# A nanobody against 2-phospho-L-lactate guanylyltransferase

The target was bacterial 2-phospho-L-lactate guanylyltransferase, possibly a single domain of it: MQATSFTYDPGTRSGSVLLDDGTPVDFDAPAFDAGGLRLLRPGQRVRIETEGEGASLRITLVTLQTL

The starting nanobody, numbered sequentially along its chain, was: QVQLVESGGGLVQAGGSLRLSCAASGNSFSIIRGGWYRQTPGSQRELVATIWLGLGPYAGNTNYVDSVKGRFTISGDNAKNTVYLQMSSLKPEDTAVYYCNLYIQDYSTGYVYKYWGQGTQVTVSS

Predicted starting complex, target first:
Amino acid sequence: MQATSFTYDPGTRSGSVLLDDGTPVDFDAPAFDAGGLRLLRPGQRVRIETEGEGASLRITLVTLQTL
Amino acid sequence: QVQLVESGGGLVQAGGSLRLSCAASGNSFSIIRGGWYRQTPGSQRELVATIWLGLGPYAGNTNYVDSVKGRFTISGDNAKNTVYLQMSSLKPEDTAVYYCNLYIQDYSTGYVYKYWGQGTQVTVSS
Repeated sequence: MQATSFTYDPGTRSGSVLLDDGTPVDFDAPAFDAGGLRLLRPGQRVRIETEGEGASLRITLVTLQTL
Repeated sequence: QVQLVESGGGLVQAGGSLRLSCAASGNSFSIIRGGWYRQTPGSQRELVATIWLGLGPYAGNTNYVDSVKGRFTISGDNAKNTVYLQMSSLKPEDTAVYYCNLYIQDYSTGYVYKYWGQGTQVTVSS
């Protein structure tokens, strides 16, 4: 699943991404760490892995789309 | 560090109006997205309204929960670093603690951060 990076706090290693409709979805430190990134800047295309659907959608991994 | 100051809550009779304000203080930032949420005891916090003030294709877009459409208006004033909620035709069921939520880009770091206000009580008497 693709998204765009939106927020990232390097102190907590957590943030949010924007779905293609502009909906922000939060990710936690375990999801960020699973993607192997050192940091995440706003506006980067990311690949996310998720569990659940609709209102219960959770991000389990965030990483850069192109690499 | 950015600080949010919420104001404009209080007691009002049904049919009345209130204007909530959420001002961000600090230097070298811009508000990208703002929102208002509300919560009653024993319930989850619910989205009321959101507005995009930046971020290209989204700028100017607003969204409202159905129960407030036509009665509430969200707006932003970038010159004052403030997001507003104009509430009109208030009903007793609008009684809640209202929280502002801001997404702010810090120019020194380039990151966008999410902030929550402390909440302001709105009470609508019949």

All structures and binding effects described here were predicted by computation, and none is an experimental finding.

## Around target F6

The first mutant changed two CDR3 residues, Y to I at position 103 and V to F at position 112. Both had rested against target F6 and T7, and V112 also reached target P42. The pair was predicted to be severely damaging, and the mutant could not be placed reliably on the target. Losing one ring may have left a gap, or adding the other may have crowded the site.

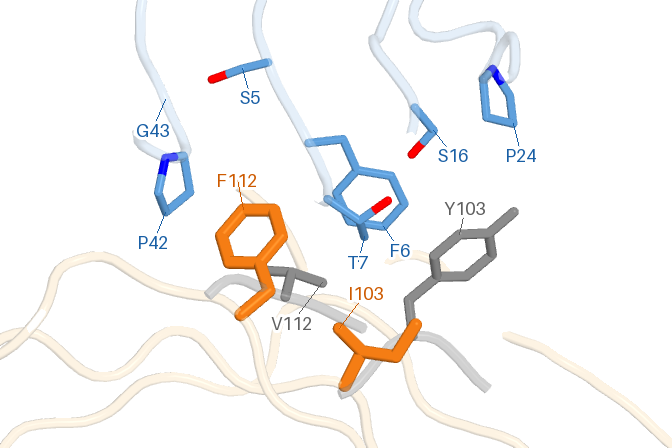
Y to I at 103 and V to F at 112 near target F6, T7 and P42, with old side chains gray, new ones orange and target residues blue. Each close-up shows one of several predicted models, with close polar atoms joined by dashes; the text counts only contacts that most of the models share.

In CDR2, L to T at position 55 replaced a leucine that touched target F6. The mutation was predicted to be harmless but brought no gain, so the parent, the best design so far, was kept. T55 made no lasting contact with the target, which suggested that the leucine had contributed little.

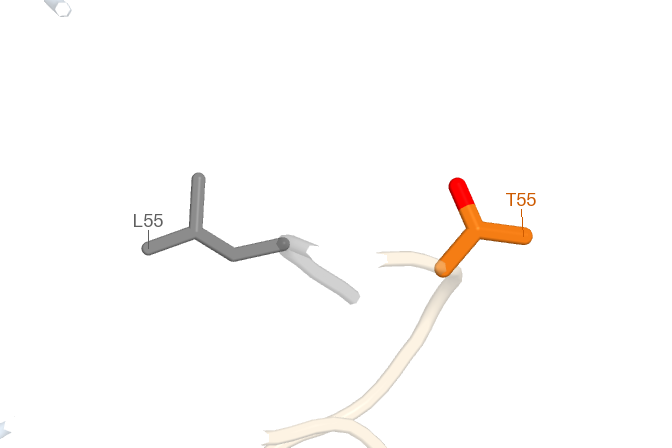
L to T at 55, with the parent overlaid on the mutant's pose and no target residue close enough to draw.

Nearby, W to E at position 52 replaced a tryptophan lying against target F6 and L18. This mutant was predicted to bind worse, and its position on the target became uncertain. A broad ring can cover two hydrophobic side chains, whereas glutamate probably covered less and put a charge where nothing could compensate it.

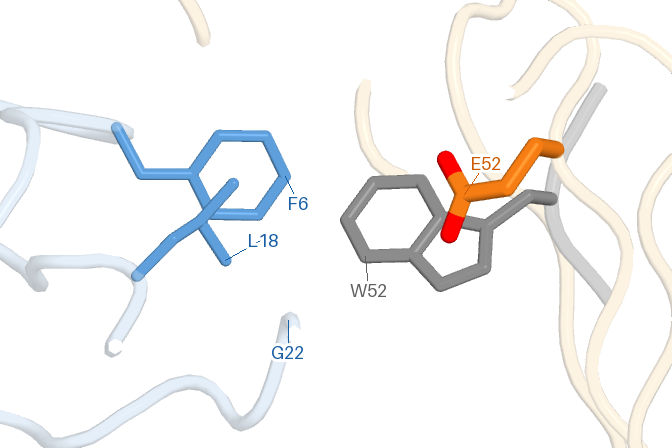
W to E at 52 beside target F6, L18 and G22.

## CDR3 and target D26

The next mutant combined V to T at position 112 with K to H at position 114. The valine had met target F6, T7 and P42, while the lysine formed a salt bridge with target D26. The predicted effect was strongly negative, with no dependable binding arrangement. Histidine is shorter than lysine and mostly neutral, so the bridge may have failed, although the threonine could also have contributed.

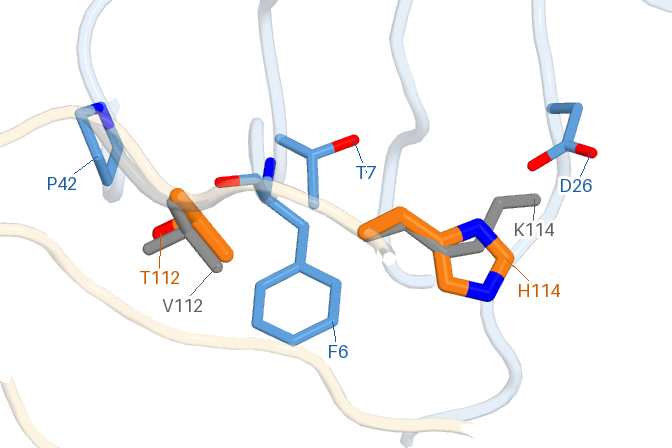
V to T at 112 and K to H at 114, overlaid on the parent's pose near target F6, T7, P42 and D26.

A single mutation, K to E at position 114, reversed the charge that had paired with target D26. It was predicted to be highly harmful, and no convincing complex emerged. The likely reason was that an attraction had become a repulsion between two carboxylates.

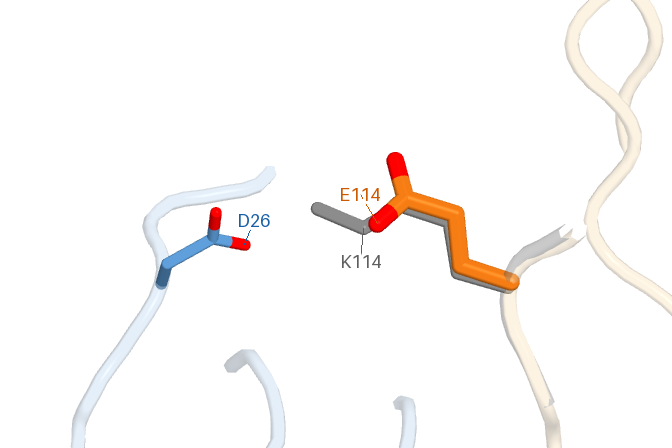
K to E at 114, overlaid on the parent's pose beside target D26.

Y to H at position 58 came with K to S at position 114. The CDR2 tyrosine had lain over target G22, and the lysine again supplied the bridge to D26. The mutant was far inferior by the score and could not be positioned with confidence. The histidine's share was unknown, but every mutant lacking K114 had fared badly, consistent with a need for positive charge there.

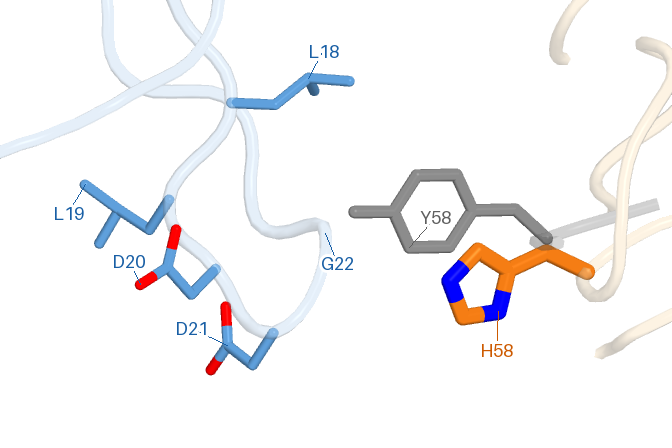
Y to H at 58, overlaid on the parent's pose near target L18, D21 and G22.

## CDR2 positions 54 and 55

L to I at position 55 rearranged the branching of the side chain that touched target F6. Predicted binding was essentially unchanged, and the parent stayed. Like threonine, isoleucine did not keep the contact, again suggesting that it was dispensable.

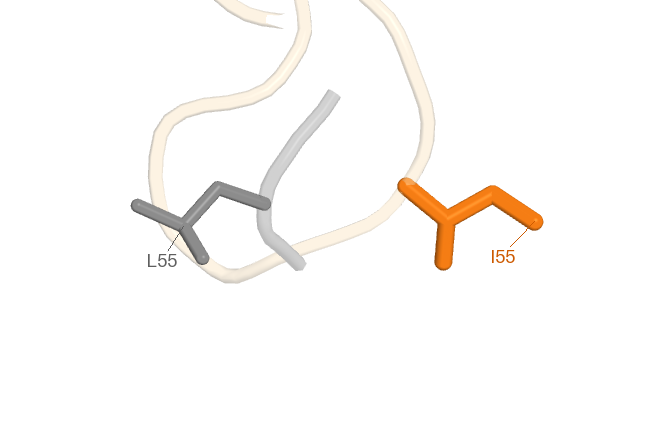
L to I at 55, with the parent overlaid on the mutant's pose and no target residue within drawing range.

G to K at position 54 added a long, charged side chain where glycine had no consistent target contact. It was predicted to be tolerated, without benefit, and was not kept. The lysine found no partner either and presumably remained in solvent.

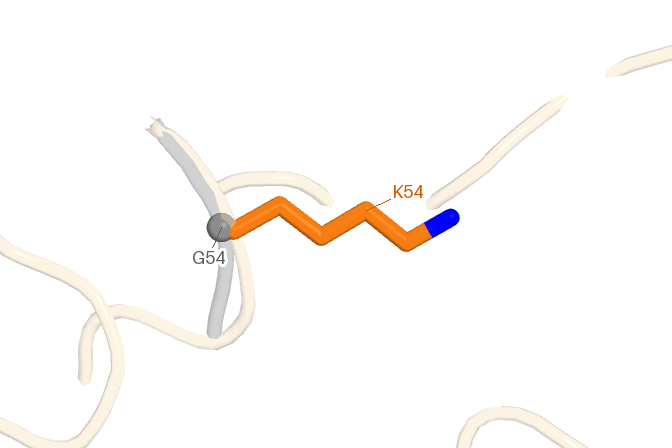
G to K at 54, with no target residue near enough to show.

## Contacts across the three CDRs

Y to F at position 111 and Y to F at position 113 removed two hydroxyls from CDR3. Y111 had sat against target Y8 and P10, and Y113 against target D9. The mutant was predicted to bind better and became the parent. Both rings kept their contacts, while F111 added target R41 and F113 added P10. Without hydroxyls, which are costly to bury unless they form hydrogen bonds, the rings may have settled closer. Neither mutation could be credited alone.

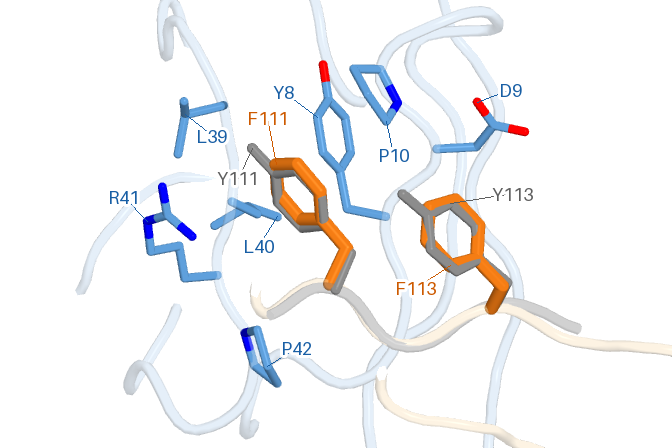
Y to F at 111 and 113 among target Y8, D9, P10 and R41.

On this new parent, L to F at position 55 was paired with Y to L at position 103. Both old residues had touched target F6, and Y103 also met T7. The pair was predicted to be very damaging and gave no trustworthy placement. This echoed the mutant with isoleucine at 103 and suggested that the ring mattered, but neither mutant isolated that position.

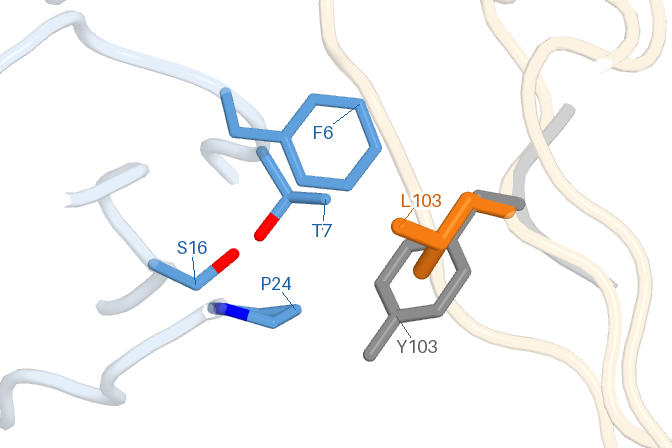
Y to L at 103, overlaid on the parent's pose near target F6, T7 and P24.

In CDR1, R to Q at position 33 shortened and neutralized a side chain that lay against target F6 and P24. The mutant was predicted to bind much worse, and its orientation was left unresolved. Arginine offers a long aliphatic stem and a flat, charged tip, and glutamine may have lacked the reach, the charge or both.

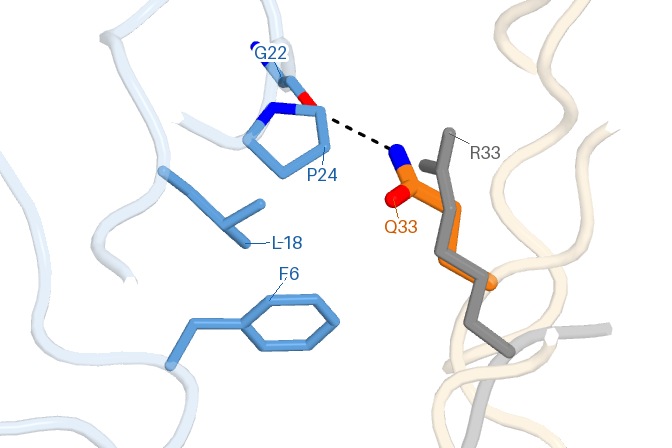
R to Q at 33 near target F6, L18, G22 and P24.

Y to F at position 58 took the hydroxyl off the ring covering target G22. This was predicted to be advantageous, and the mutation was carried forward. F58 stayed on G22, and binder W52 now reached it too. Binder R33 lost its contact with F6 but gained a hydrogen bond to the G22 backbone. Glycine leaves the backbone exposed, and the plainer ring may have let its neighbours close in on that surface.

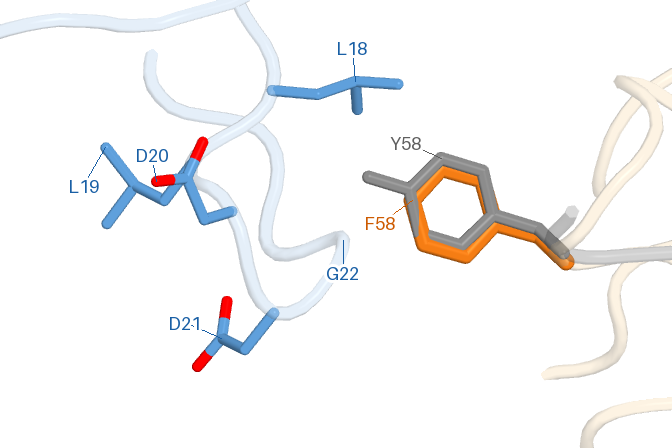
Y to F at 58 beside target L18, D20, D21 and G22.

## CDR3 along target F6 to P10, R41 and P42

G to N at position 110 replaced a glycine that only grazed target R41 and P42. The predicted effect was negative. Asparagine made no better contact, and the hydrogen bond from binder R33 to target G22 disappeared. The loop may have relied on glycine's flexibility, though local contacts did not explain the loss.

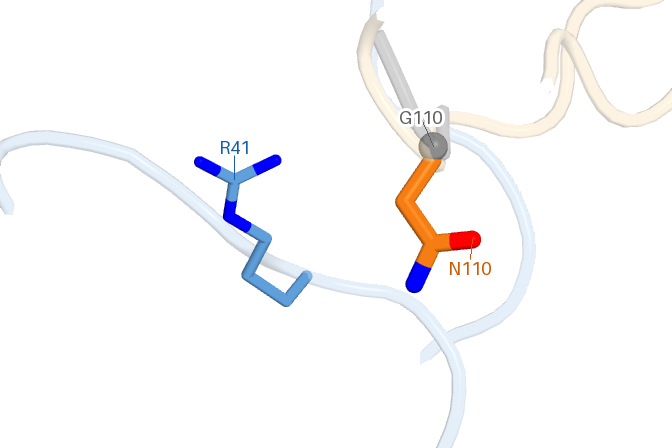
G to N at 110 next to target R41.

F to S at position 111 removed the ring that met target Y8, P10 and R41. The mutant was inferior by the score. Serine merely brushed target P42, and the neighbouring binder residues suffered too. T109 lost its backbone hydrogen bond to R41, while V112 lost both its contact with P42 and a main-chain hydrogen bond with Y8. The ring therefore appeared to hold this whole stretch of CDR3 in place.

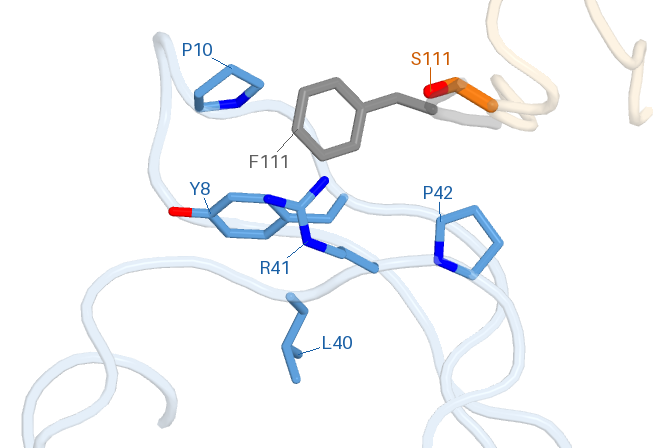
F to S at 111 among target Y8, P10, R41 and P42.

L to Y at position 55 was combined with V to A at position 112. In this parent, L55 only skimmed target F6 and L18, whereas V112 touched F6, T7 and P42 and paired its backbone with that of Y8. The combination was predicted to be harmful. Y55 had no persistent contact, and A112 kept only T7 and the backbone bond. Binder F111 picked up target L39, but W52 lost G22. Alanine may have left too much empty space, although the tyrosine could not be excluded as a cause.

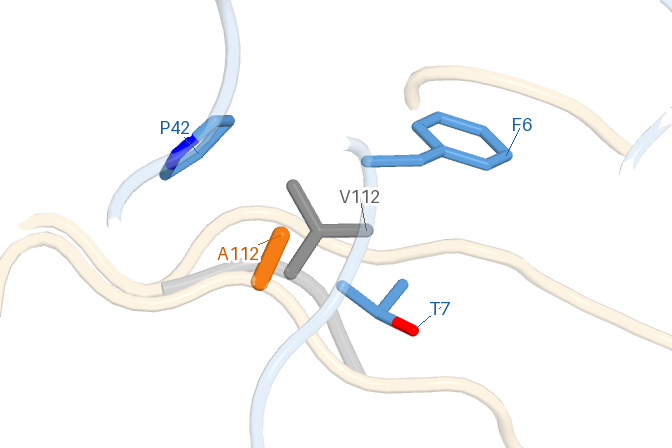
V to A at 112 near target F6, T7 and P42.

V to N at position 112 put an amide in place of the valine that touched target F6, T7 and P42. The mutant was far superior by the score and became the parent. N112 retained the T7 and P42 contacts and the backbone bond with Y8, and it added a hydrogen bond to the F6 backbone. Asparagine probably satisfied a polar main-chain group that valine could only cover. A site lined by nonpolar side chains can still offer such a partner.

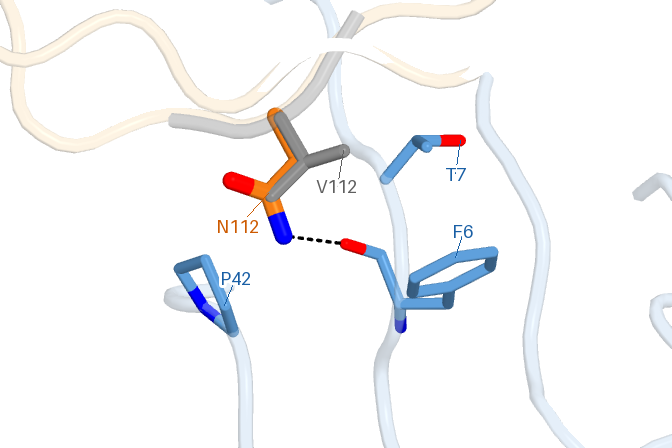
V to N at 112 beside target F6, T7 and P42.

T to Y at position 109 enlarged a residue that had a backbone hydrogen bond to target R41. The mutant was predicted to bind worse. That bond survived, and binder F113 regained a contact with target P10 that the parent lacked, so the contacts did not account for the decline.

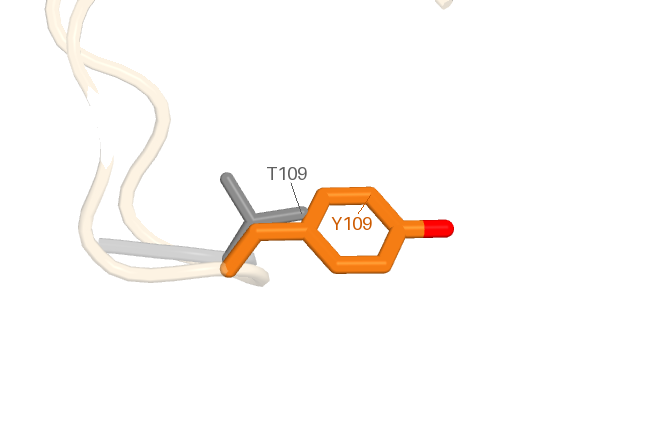
T to Y at 109, with no target residue close enough to be drawn.

Another mutant joined I to V at position 32 in CDR1 with F to M at position 113. I32 had leaned on target F6, and F113 on target D9. The predicted effect was sharply negative, yet both replacements kept those partners. A shorter side chain at 32 or a flexible one at 113 might have fitted less snugly, but the contacts revealed no cause.

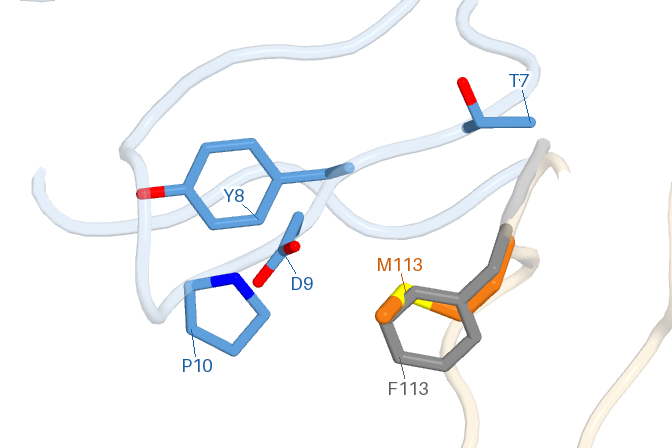
F to M at 113 near target T7, Y8, D9 and P10.

N to D at position 112 replaced the amide that bonded to the target F6 backbone and lay against T7 and P42. It was predicted to be extremely damaging, and no reliable complex remained. Aspartate has nearly the same shape, but its side chain is charged and normally cannot donate a hydrogen bond. It may have placed a carboxylate against the backbone carbonyl that asparagine had likely satisfied.

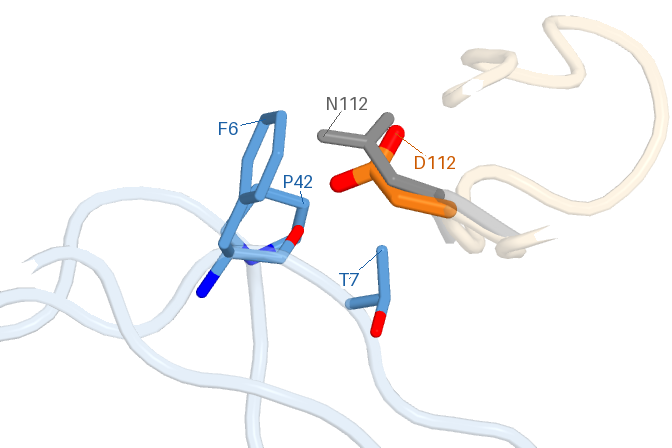
N to D at 112, overlaid on the parent's pose near target F6, T7 and P42.

## The interface as a whole

The best design carried Y to F at positions 58, 111 and 113, and V to N at position 112. It was predicted to bind far better than the starting nanobody, with a confidently modelled interface.

Its sequence was: QVQLVESGGGLVQAGGSLRLSCAASGNSFSIIRGGWYRQTPGSQRELVATIWLGLGPFAGNTNYVDSVKGRFTISGDNAKNTVYLQMSSLKPEDTAVYYCNLYIQDYSTGFNFKYWGQGTQVTVSS

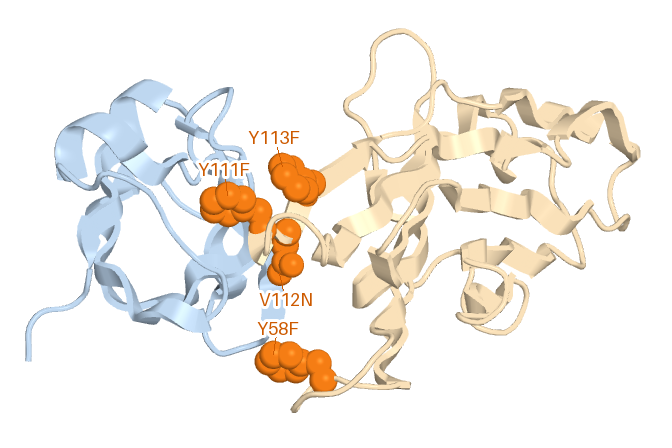
The final complex, with the target pale blue, the binder pale orange and side chains that differ from the start as orange spheres.

The predictions favor a binder that surrounds target F6 and the adjoining surface with large side chains. These include W52 against F6, L18 and G22, and R33 against P24. I32 and Y103 also touch F6 and seem worth keeping, although they were changed only in double mutants. Phenylalanine is favored over tyrosine at 58, against target D21 and G22, and at 111 and 113 taken together, along target Y8 to P10 and R41.

Two polar contacts stand out. Position 112 is best served by a neutral amide that can bond to the target F6 backbone, and 114 by a positive charge facing D26. Binder T109 and G110 are best left small, while 54 and 55 appear to offer little gain. The predictions argue against acidic residues at 52, 112 or 114, against glutamine in place of R33, and against stripping the ring from 111.